User: The target is an alkaline proteinase inhibitor/outer membrane lipoprotein Omp19 domain-containing protein from an Alphaproteobacteria bacterium. Where does this nanobody sit on it?

Target: MRFGTTALLVLLGGGATLAQAPLDLDAVDPAMVADFLGDWTILNADGSKSCKVTLSREPTIGGMVIDIDPDCGKAFPVMNGVASWRLLEDWEIVLADATKKSLIHFTTPDNAYVAEPEMDGITTIVKMGSGLEN

Starting nanobody: QVQLVESGGGSVQAGGSLRLSCAASGYTSDILTMAWFRQAPGKGDERVAVIIIALGRTNYADSVKGRFTISQDNAKNTVYLQMNSLKPEDTALYYCASLGPGGITDADWNWGQGTQVTVSS

Here is the predicted structure of the unmutated complex.
């Protein structure tokens, strides 16, 4: 591999699927991870249903600790199965169940975290403190 | 507590325009969603426009799509409803509402007092 630059660029696979790998939290700026920590709101398409979750850095089975308001399952029954959260290499948020299976991905186009799949009408997660406040 | 004060209602001829304002005060950092509702005589409440504040994402009832626009001015803690091409069936009490995180039902909304819009033929 005296000069594998061209081959290495090709071996990076054009980046098409790198978004699925877990983020290496020890390899990135801790301040960027810290921006994800704290209170978030899960909401439906028109914002008429929502519930609060808290994302923590503390490790647990399947990722990191998520605290879910007790009433989240009333708004969105799938939330009763969520046991952890994690970040992917492209900074997507994943909510996972007790078996570590991904339940919901939130992708980040244009600063909106759009849910895939859409379960129980969940479309978005937003960071708290983004209201009408100046 | 969030307090909502509507303004800008009035009478206008069909085809005209009005702009409603809803000024929010109090714990405005708790606002996730703002909406305009209307109640016409003899009809139930209709949610005509919604904005998710953090996202700027809007939704409209089919009855007003293309004619009404909801927008926000975060520096003034205010949302607006621009109503164009007004029709007599748009005559209603229009009221602003806000919803914080964890809201699930209509009872969870904070409601303004309303402003009357009357559209004459």
């Amino acid at each position: 591999m005296r000069f594998g630059t061209t081959a290495l660029l090709v071996l990076l696979g054009g980046g098409a699927t790198l978004a699925q790998a877990p983020l290496d939290l020890d390899a990135v700026d801790p301040a960027m991870v810290a921006d994800f920590l704290g209170d978030w709101t899960i909401l439906n398409a028109d914002g008429s249903k929502s519930c609060k979750v808290t994302l923590s850095r503390e490790p647990t089975i399947g990722g990191m600790v998520i605290d879910i308001d007790p009433d989240c399952g009333k708004a969105f029954p799938v939330m009763n199965g969520v046991a952890s959260w994690r970040l992917l290499e492209d900074w997507e948020i994943v909510l996972a169940d007790a078996t570590k299976k991904s339940l919901i991905h939130f992708t980040t186009p244009d600063n909106a975290y759009v849910a895939e799949p859409e379960m129980d009408g969940i479309t978005t997660i937003v960071k708290m403190g983004s209201g009408l406040e100046n | 507590q969030v307090q909502l004060v509507e303004s800008g209602g009035g009478s206008v001829q069909a085809g005209g325009s009005l702009r409603l304002s809803c000024a929010a005060s109090g714990y405005t950092s708790d606002i996730l969603t703002m909406a305009w509702f209307r109640q016409a005589p003899g009809k139930g409440d209709e949610r005509v426009a919604v904005i998710i504040i953090a996202l700027g994402r809007t939704n409209y009832a089919d009855s007003v799509k293309g004619r009404f626009t909801i927008s926000q001015d975060n520096a003034k803690n205010t949302v607006y409803l621009q109503m164009n091409s007004l029709k007599p069936e748009d005559t209603a009490l229009y009221y602003c509402a806000s919803l914080g995180p964890g809201g699930i039902t209509d009872a969870d909304w904070n409601w303004g007092q309303g402003t009357q819009v009357t559209v004459s033929s």

Reply: The modelled site includes target strand residues T41, L43, S50 and V126, the loop from N44 to K49, a helix at A75, and the tail around L132. Numbering is sequential along each chain, with no antibody scheme. All structures, and all judgments of whether binding rises or falls, are computed rather than measured.

User: Each round edits the best binder so far, the parent. Take I to N at position 52 and I to G at position 53, in CDR2. I52 rests against target L43, D46 and G47, and I53 against target L132. Does this affect binding at all?

Reply: Yes, predicted binding weakens greatly, and no reliable pose emerges. Losing both hydrophobic side chains probably removes needed packing. The starting design remains the parent.

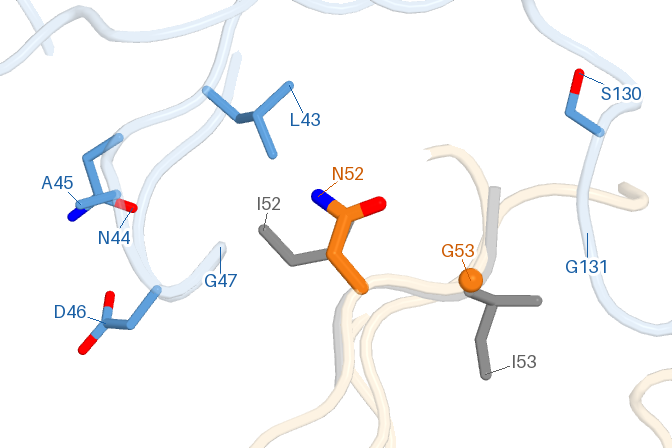
I to N at position 52 and I to G at position 53, overlaid on the parent's pose near target L43, D46 and G47, with old side chains gray, new ones orange and target residues blue. The close-ups each come from a single predicted structure, whose polar contacts are dashed; the discussion ignores those that don't recur across predictions.

User: In CDR1, try S to K at position 29 and L to V at position 32. S29 grazes target E133, and L32 grazes target T41, G47 and S50. Is binding lower or higher?

Reply: Higher, by prediction, so this becomes the parent. V32 nestles against target T41 and L43, while K29 brushes target L132. Binder A54 now meets target V126, and binder N77 and G100 hydrogen-bond to target E133 and S50 respectively, though binder I52 leaves target L43. The shorter valine may seat the loop better, but neither swap is tested alone.

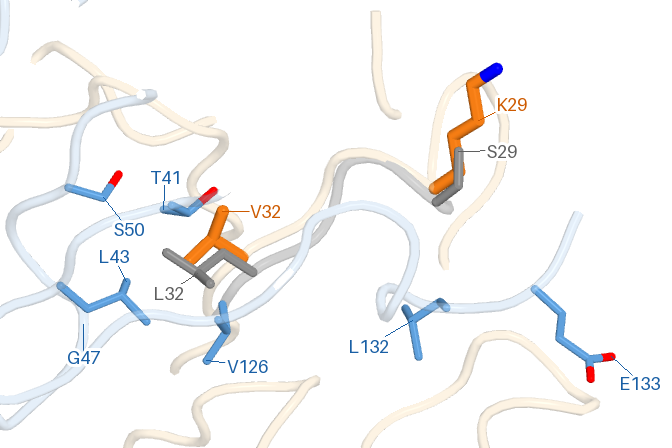
L to V at position 32 and S to K at position 29, near target T41, L43 and L132.

User: Consider D to I at position 30 and G to S at position 102. D30 skims target M128, while the backbone of G102, in CDR3, hydrogen-bonds to target S50. Better or worse than the parent?

Reply: Predicted to be far worse, with no dependable pose. Serine might disturb the CDR3 turn, or isoleucine might suit its surroundings poorly.

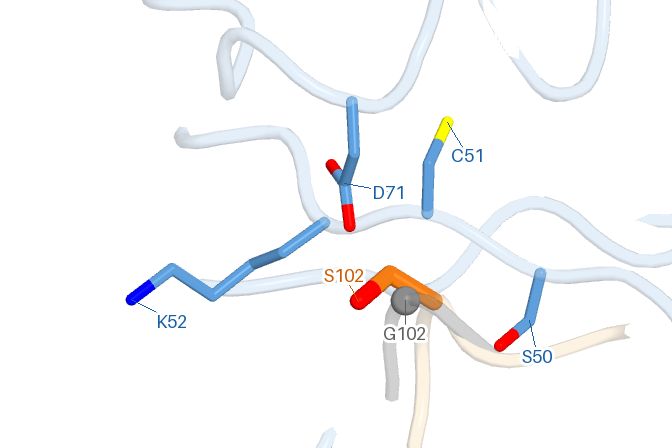
G to S at position 102, overlaid on the parent's pose near target S50 and D71.

User: Suppose we swap R to L at position 57, in CDR2, and I to S at position 104, in CDR3. R57 brushes target A45, T123 and T124, and I104 leans on target K74 and A75. What happens?

Reply: Binding is expected to weaken. L57 only grazes target A45, and S104 sits against target K49 and A75. Small, polar serine probably covers the helix less well.

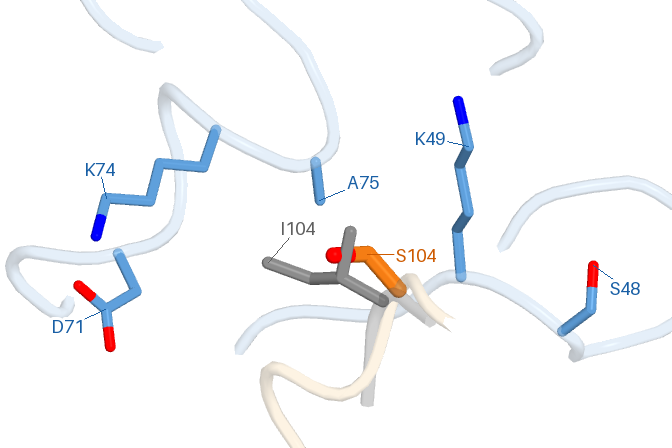
I to S at position 104, near target K49, K74 and A75.

User: Classify G to E at position 100 with G to P at position 102: enhancing, neutral or detrimental? Both glycines hydrogen-bond to target S50 through their backbones.

Reply: Strongly enhancing in the prediction, making this the new parent. Those bonds go, and E100 merely skims target S50, but P102 packs against target D71. Binder P101 gains contact with target T41 and S50, and binder D30 with target M128. Proline may stiffen CDR3 in a fitting shape, though glutamate's share can't be separated.

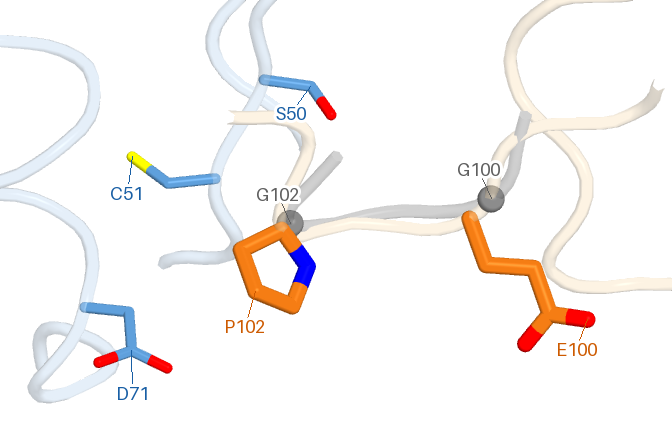
G to E at position 100 and G to P at position 102, near target S50, C51 and D71.

User: Next is K to Q at position 29 with I to Y at position 104. K29 now lies against target G129 and N134, and I104 against target K74 and A75. Should I worry about binding?

Reply: Yes, it is predicted to worsen sharply. Q29 only brushes target G129 and L132, while Y104 keeps the helix contacts. Looser tail packing or tyrosine's bulk could be responsible.

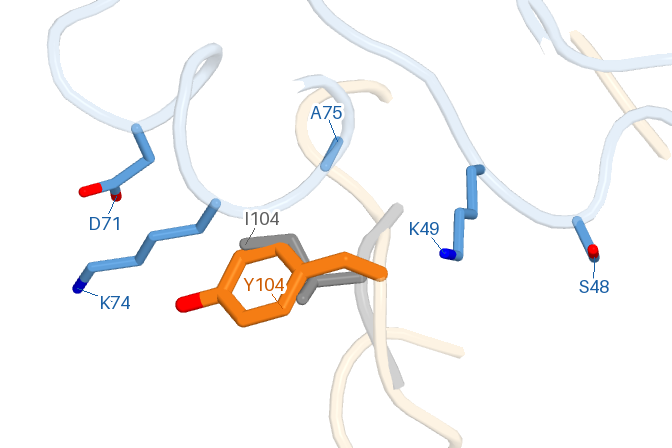
I to Y at position 104, near target K74 and A75.

User: Take T to L at position 28 and T to W at position 33. T28 touches target L132 and hydrogen-bonds to target E133 and N134, while T33 bonds to the backbone of target G47. Any effect?

Reply: Yes, computed binding falls steeply, leaving no trustworthy pose. Both swaps remove hydroxyls that can bond to backbone, and tryptophan may crowd the target loop.

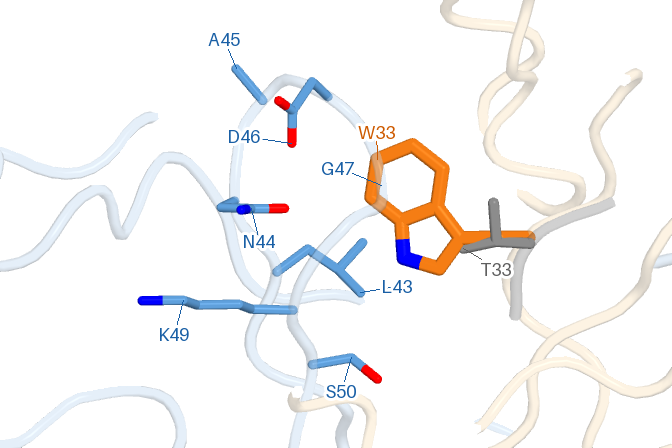
T to W at position 33, overlaid on the parent's pose near target D46 and G47.

User: Try V to A at position 50 and I to H at position 53. Binder V50 grazes target D46, and I53 rests on target G131 and L132. Lower or higher?

Reply: Predicted binding is lower. A50 still grazes target D46, and H53 keeps its neighbours while adding hydrogen bonds to the target backbone at S130 and G131. Those bonds may not repay the cost of burying a more polar side chain.

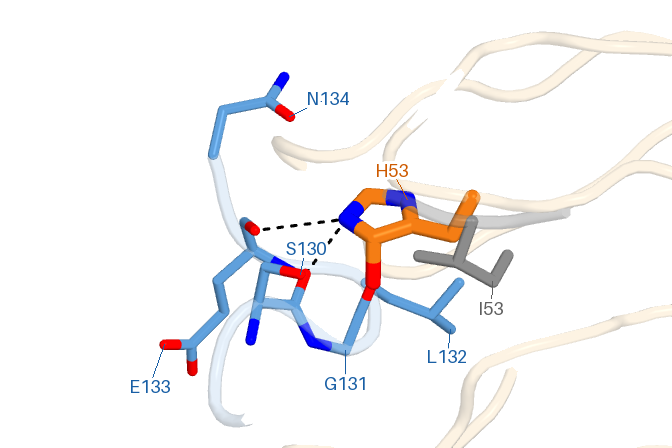
I to H at position 53, near target S130, G131 and L132.

User: How about T to D at position 28 and K to H at position 29? Both old residues hold the target tail, between G129 and N134. Better or worse?

Reply: Worse, as modelled. Neither new residue keeps a stable contact, and binder P101 loses target S50 and K52. The shift toward negative charge may be unwelcome near target E133.

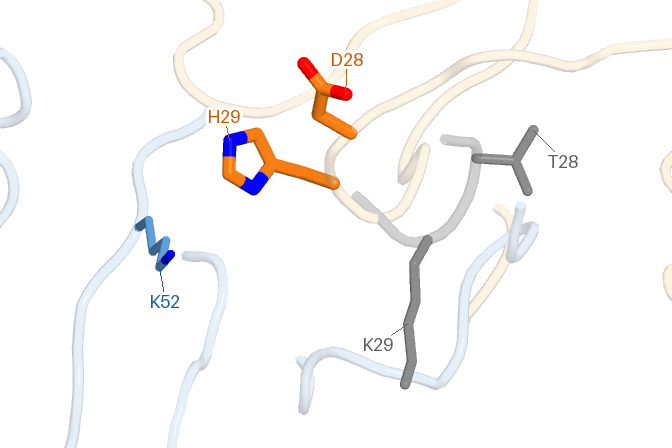
T to D at position 28 and K to H at position 29, with the parent overlaid on the new pose and target K52 drawn.

User: Suppose we introduce Y to T at position 27 and P to Q at position 101. Y27 touches target N134, and P101 sits among target T41, S50, C51, K52 and M128. What happens?

Reply: Binding is expected to weaken greatly. T27 loses steady contact. Q101 hydrogen-bonds to target W40 and T41 but leaves target S50 and C51, and binder P102 leaves target D71. Proline's compact ring probably fits this patch better.

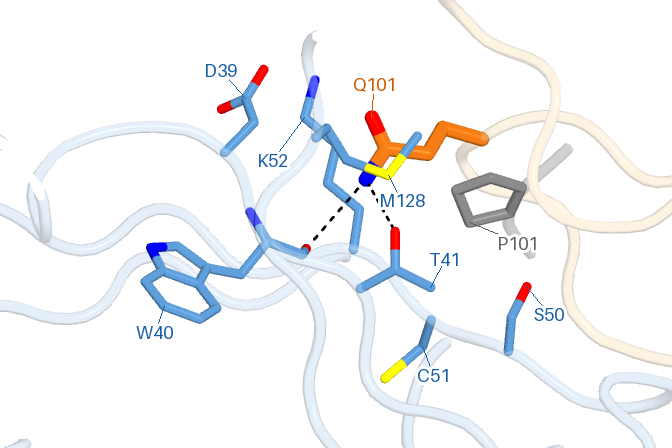
P to Q at position 101, near target W40, T41, K52 and M128.

User: How would you classify D to K at position 30 with P to Y at position 101? Both old residues touch target M128, and P101 also lies on the strands.

Reply: Highly detrimental by prediction, without a credible pose. Tyrosine may be too large for proline's niche, and the charge reversal could contribute.

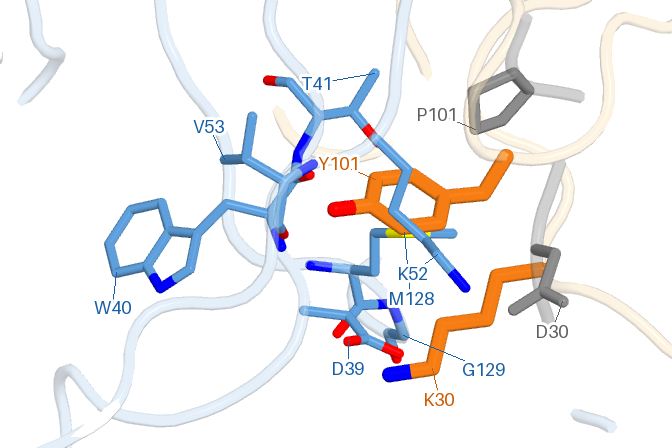
P to Y at position 101 and D to K at position 30, overlaid on the parent's pose near target T41, K52 and M128.

User: Consider D to E at position 30 and I to L at position 52. D30 contacts target M128, and I52 target D46 and G47. Any cause for concern?

Reply: Yes, predicted binding worsens. L52 keeps the same partners. E30 reaches the backbone of target G129 and G131 with hydrogen bonds, but also approaches target E133, whose bond to binder N77 disappears. Repulsion between like charges may outweigh the gains.

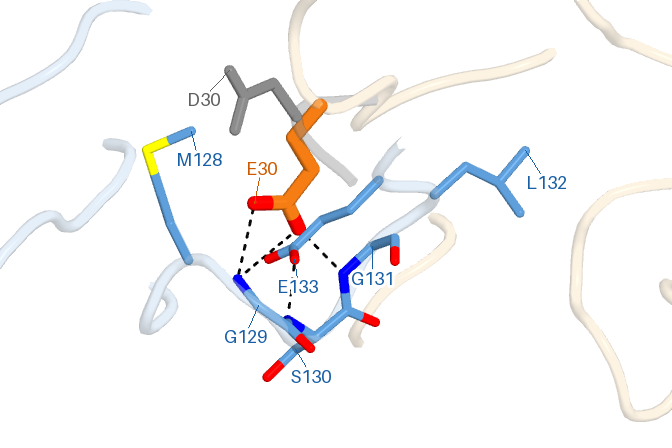
D to E at position 30, near target G129, G131 and E133.

User: Take D to W at position 30 and L to D at position 99, which currently touch target M128 and S48 respectively. Does binding change?

Reply: Yes, it weakens in the prediction. W30 only skims target D39 and M128. D99 hydrogen-bonds to target S50, but binder T33 loses its hold on target G47. Trading leucine for a charge may unsettle packing along that loop.

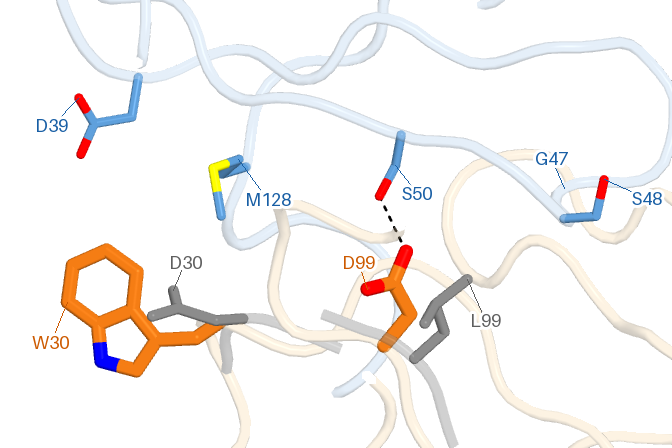
L to D at position 99 and D to W at position 30, near target D39, S50 and M128.

User: Try A to W at position 54 and I to L at position 104. A54 sits on target V126, and I104 on target K74 and A75. Lower or higher?

Reply: Computed binding is much lower. W54 adds target M128, S130 and G131, and L104 adds target D71, yet binder V32 loses target T41 and binder P101 loses target M128. Tryptophan's bulk may displace more useful contacts.

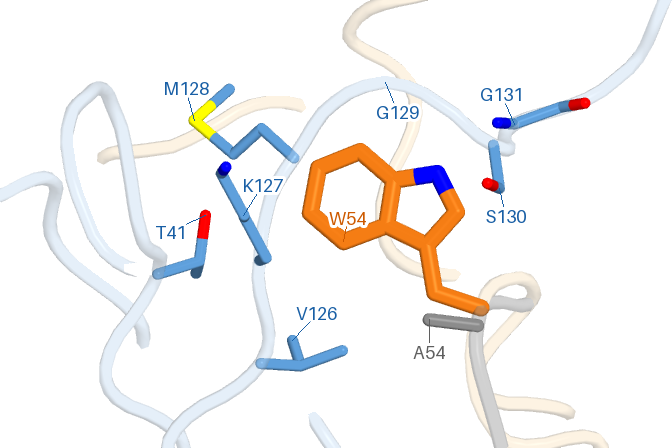
A to W at position 54, near target V126, M128 and G131.

User: What about G to E at position 26 and R to I at position 57? G26 grazes target N134, and R57 target A45, A112, T123 and T124. Better or worse?

Reply: Predicted to be worse. E26 finds no steady partner, I57 only brushes target A45, and binder framework residue N74 leaves target L132. Such light contacts don't clearly explain the drop.

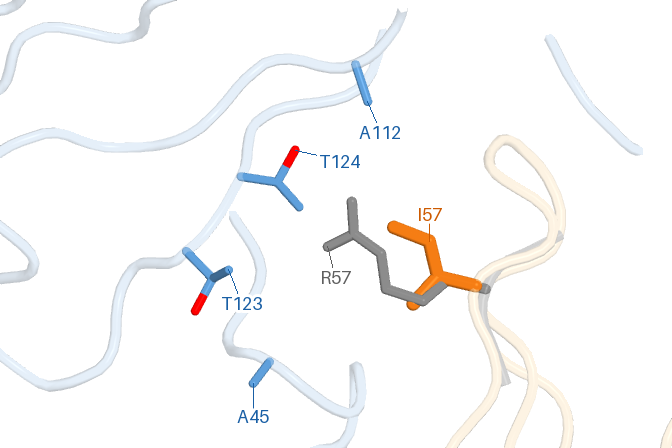
R to I at position 57, near target A45, A112, T123 and T124.

User: Suppose we swap K to T at position 29 and P to W at position 101. K29 meets target G129 and N134, and P101 the patch around target T41 and K52. What happens?

Reply: Modelled binding weakens greatly, and the pose moves. T29 has no lasting contact, W101 lies against target D39, K52 and M128, and binder V32, I53 and A54 each lose packing. The large ring probably pushes the binder out of place.

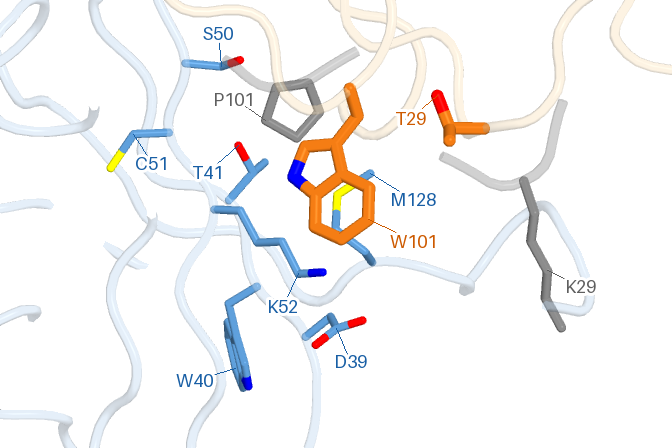
P to W at position 101 and K to T at position 29, with target D39, K52 and M128.

User: Which design is best overall?

Reply: The one from round five, predicted to bind far better than the start. It carries S to K at position 29, L to V at position 32, G to E at position 100 and G to P at position 102.

Its sequence: QVQLVESGGGSVQAGGSLRLSCAASGYTKDIVTMAWFRQAPGKGDERVAVIIIALGRTNYADSVKGRFTISQDNAKNTVYLQMNSLKPEDTALYYCASLEPPGITDADWNWGQGTQVTVSS

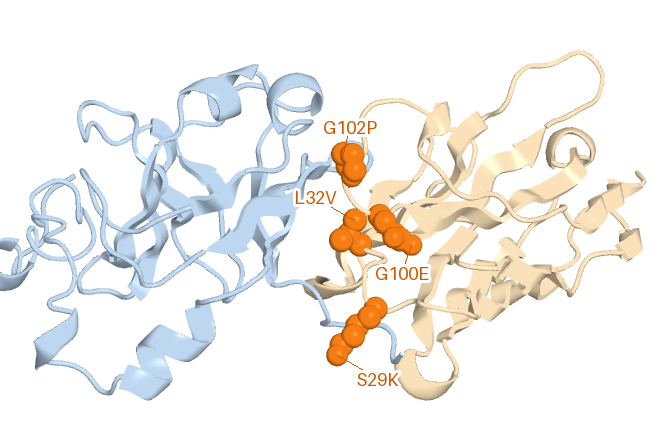
The final complex, with the target pale blue, the binder pale orange and side chains changed from the start as orange spheres.

User: So what does this target want from a binder?

Reply: The predictions favor compact, nonpolar side chains against the target strands: binder V32, A54 and P101. In CDR3, they favor P102 against target D71, G103 bonding to target S50, and I104 on the helix. The target loop is held by binder T33's hydrogen bond, hydrophobic I52 and L99, and a salt bridge from binder R47 to target D46. The tail suits binder T28's hydroxyl, K29's long chain and hydrophobic I53.

Because the swaps come in pairs, these individual preferences are inferences. Still, the predictions disfavor large aromatics at binder positions 33, 54 and 101, acids that reach toward target E133, and trading snug hydrophobic packing for extra hydrogen bonds.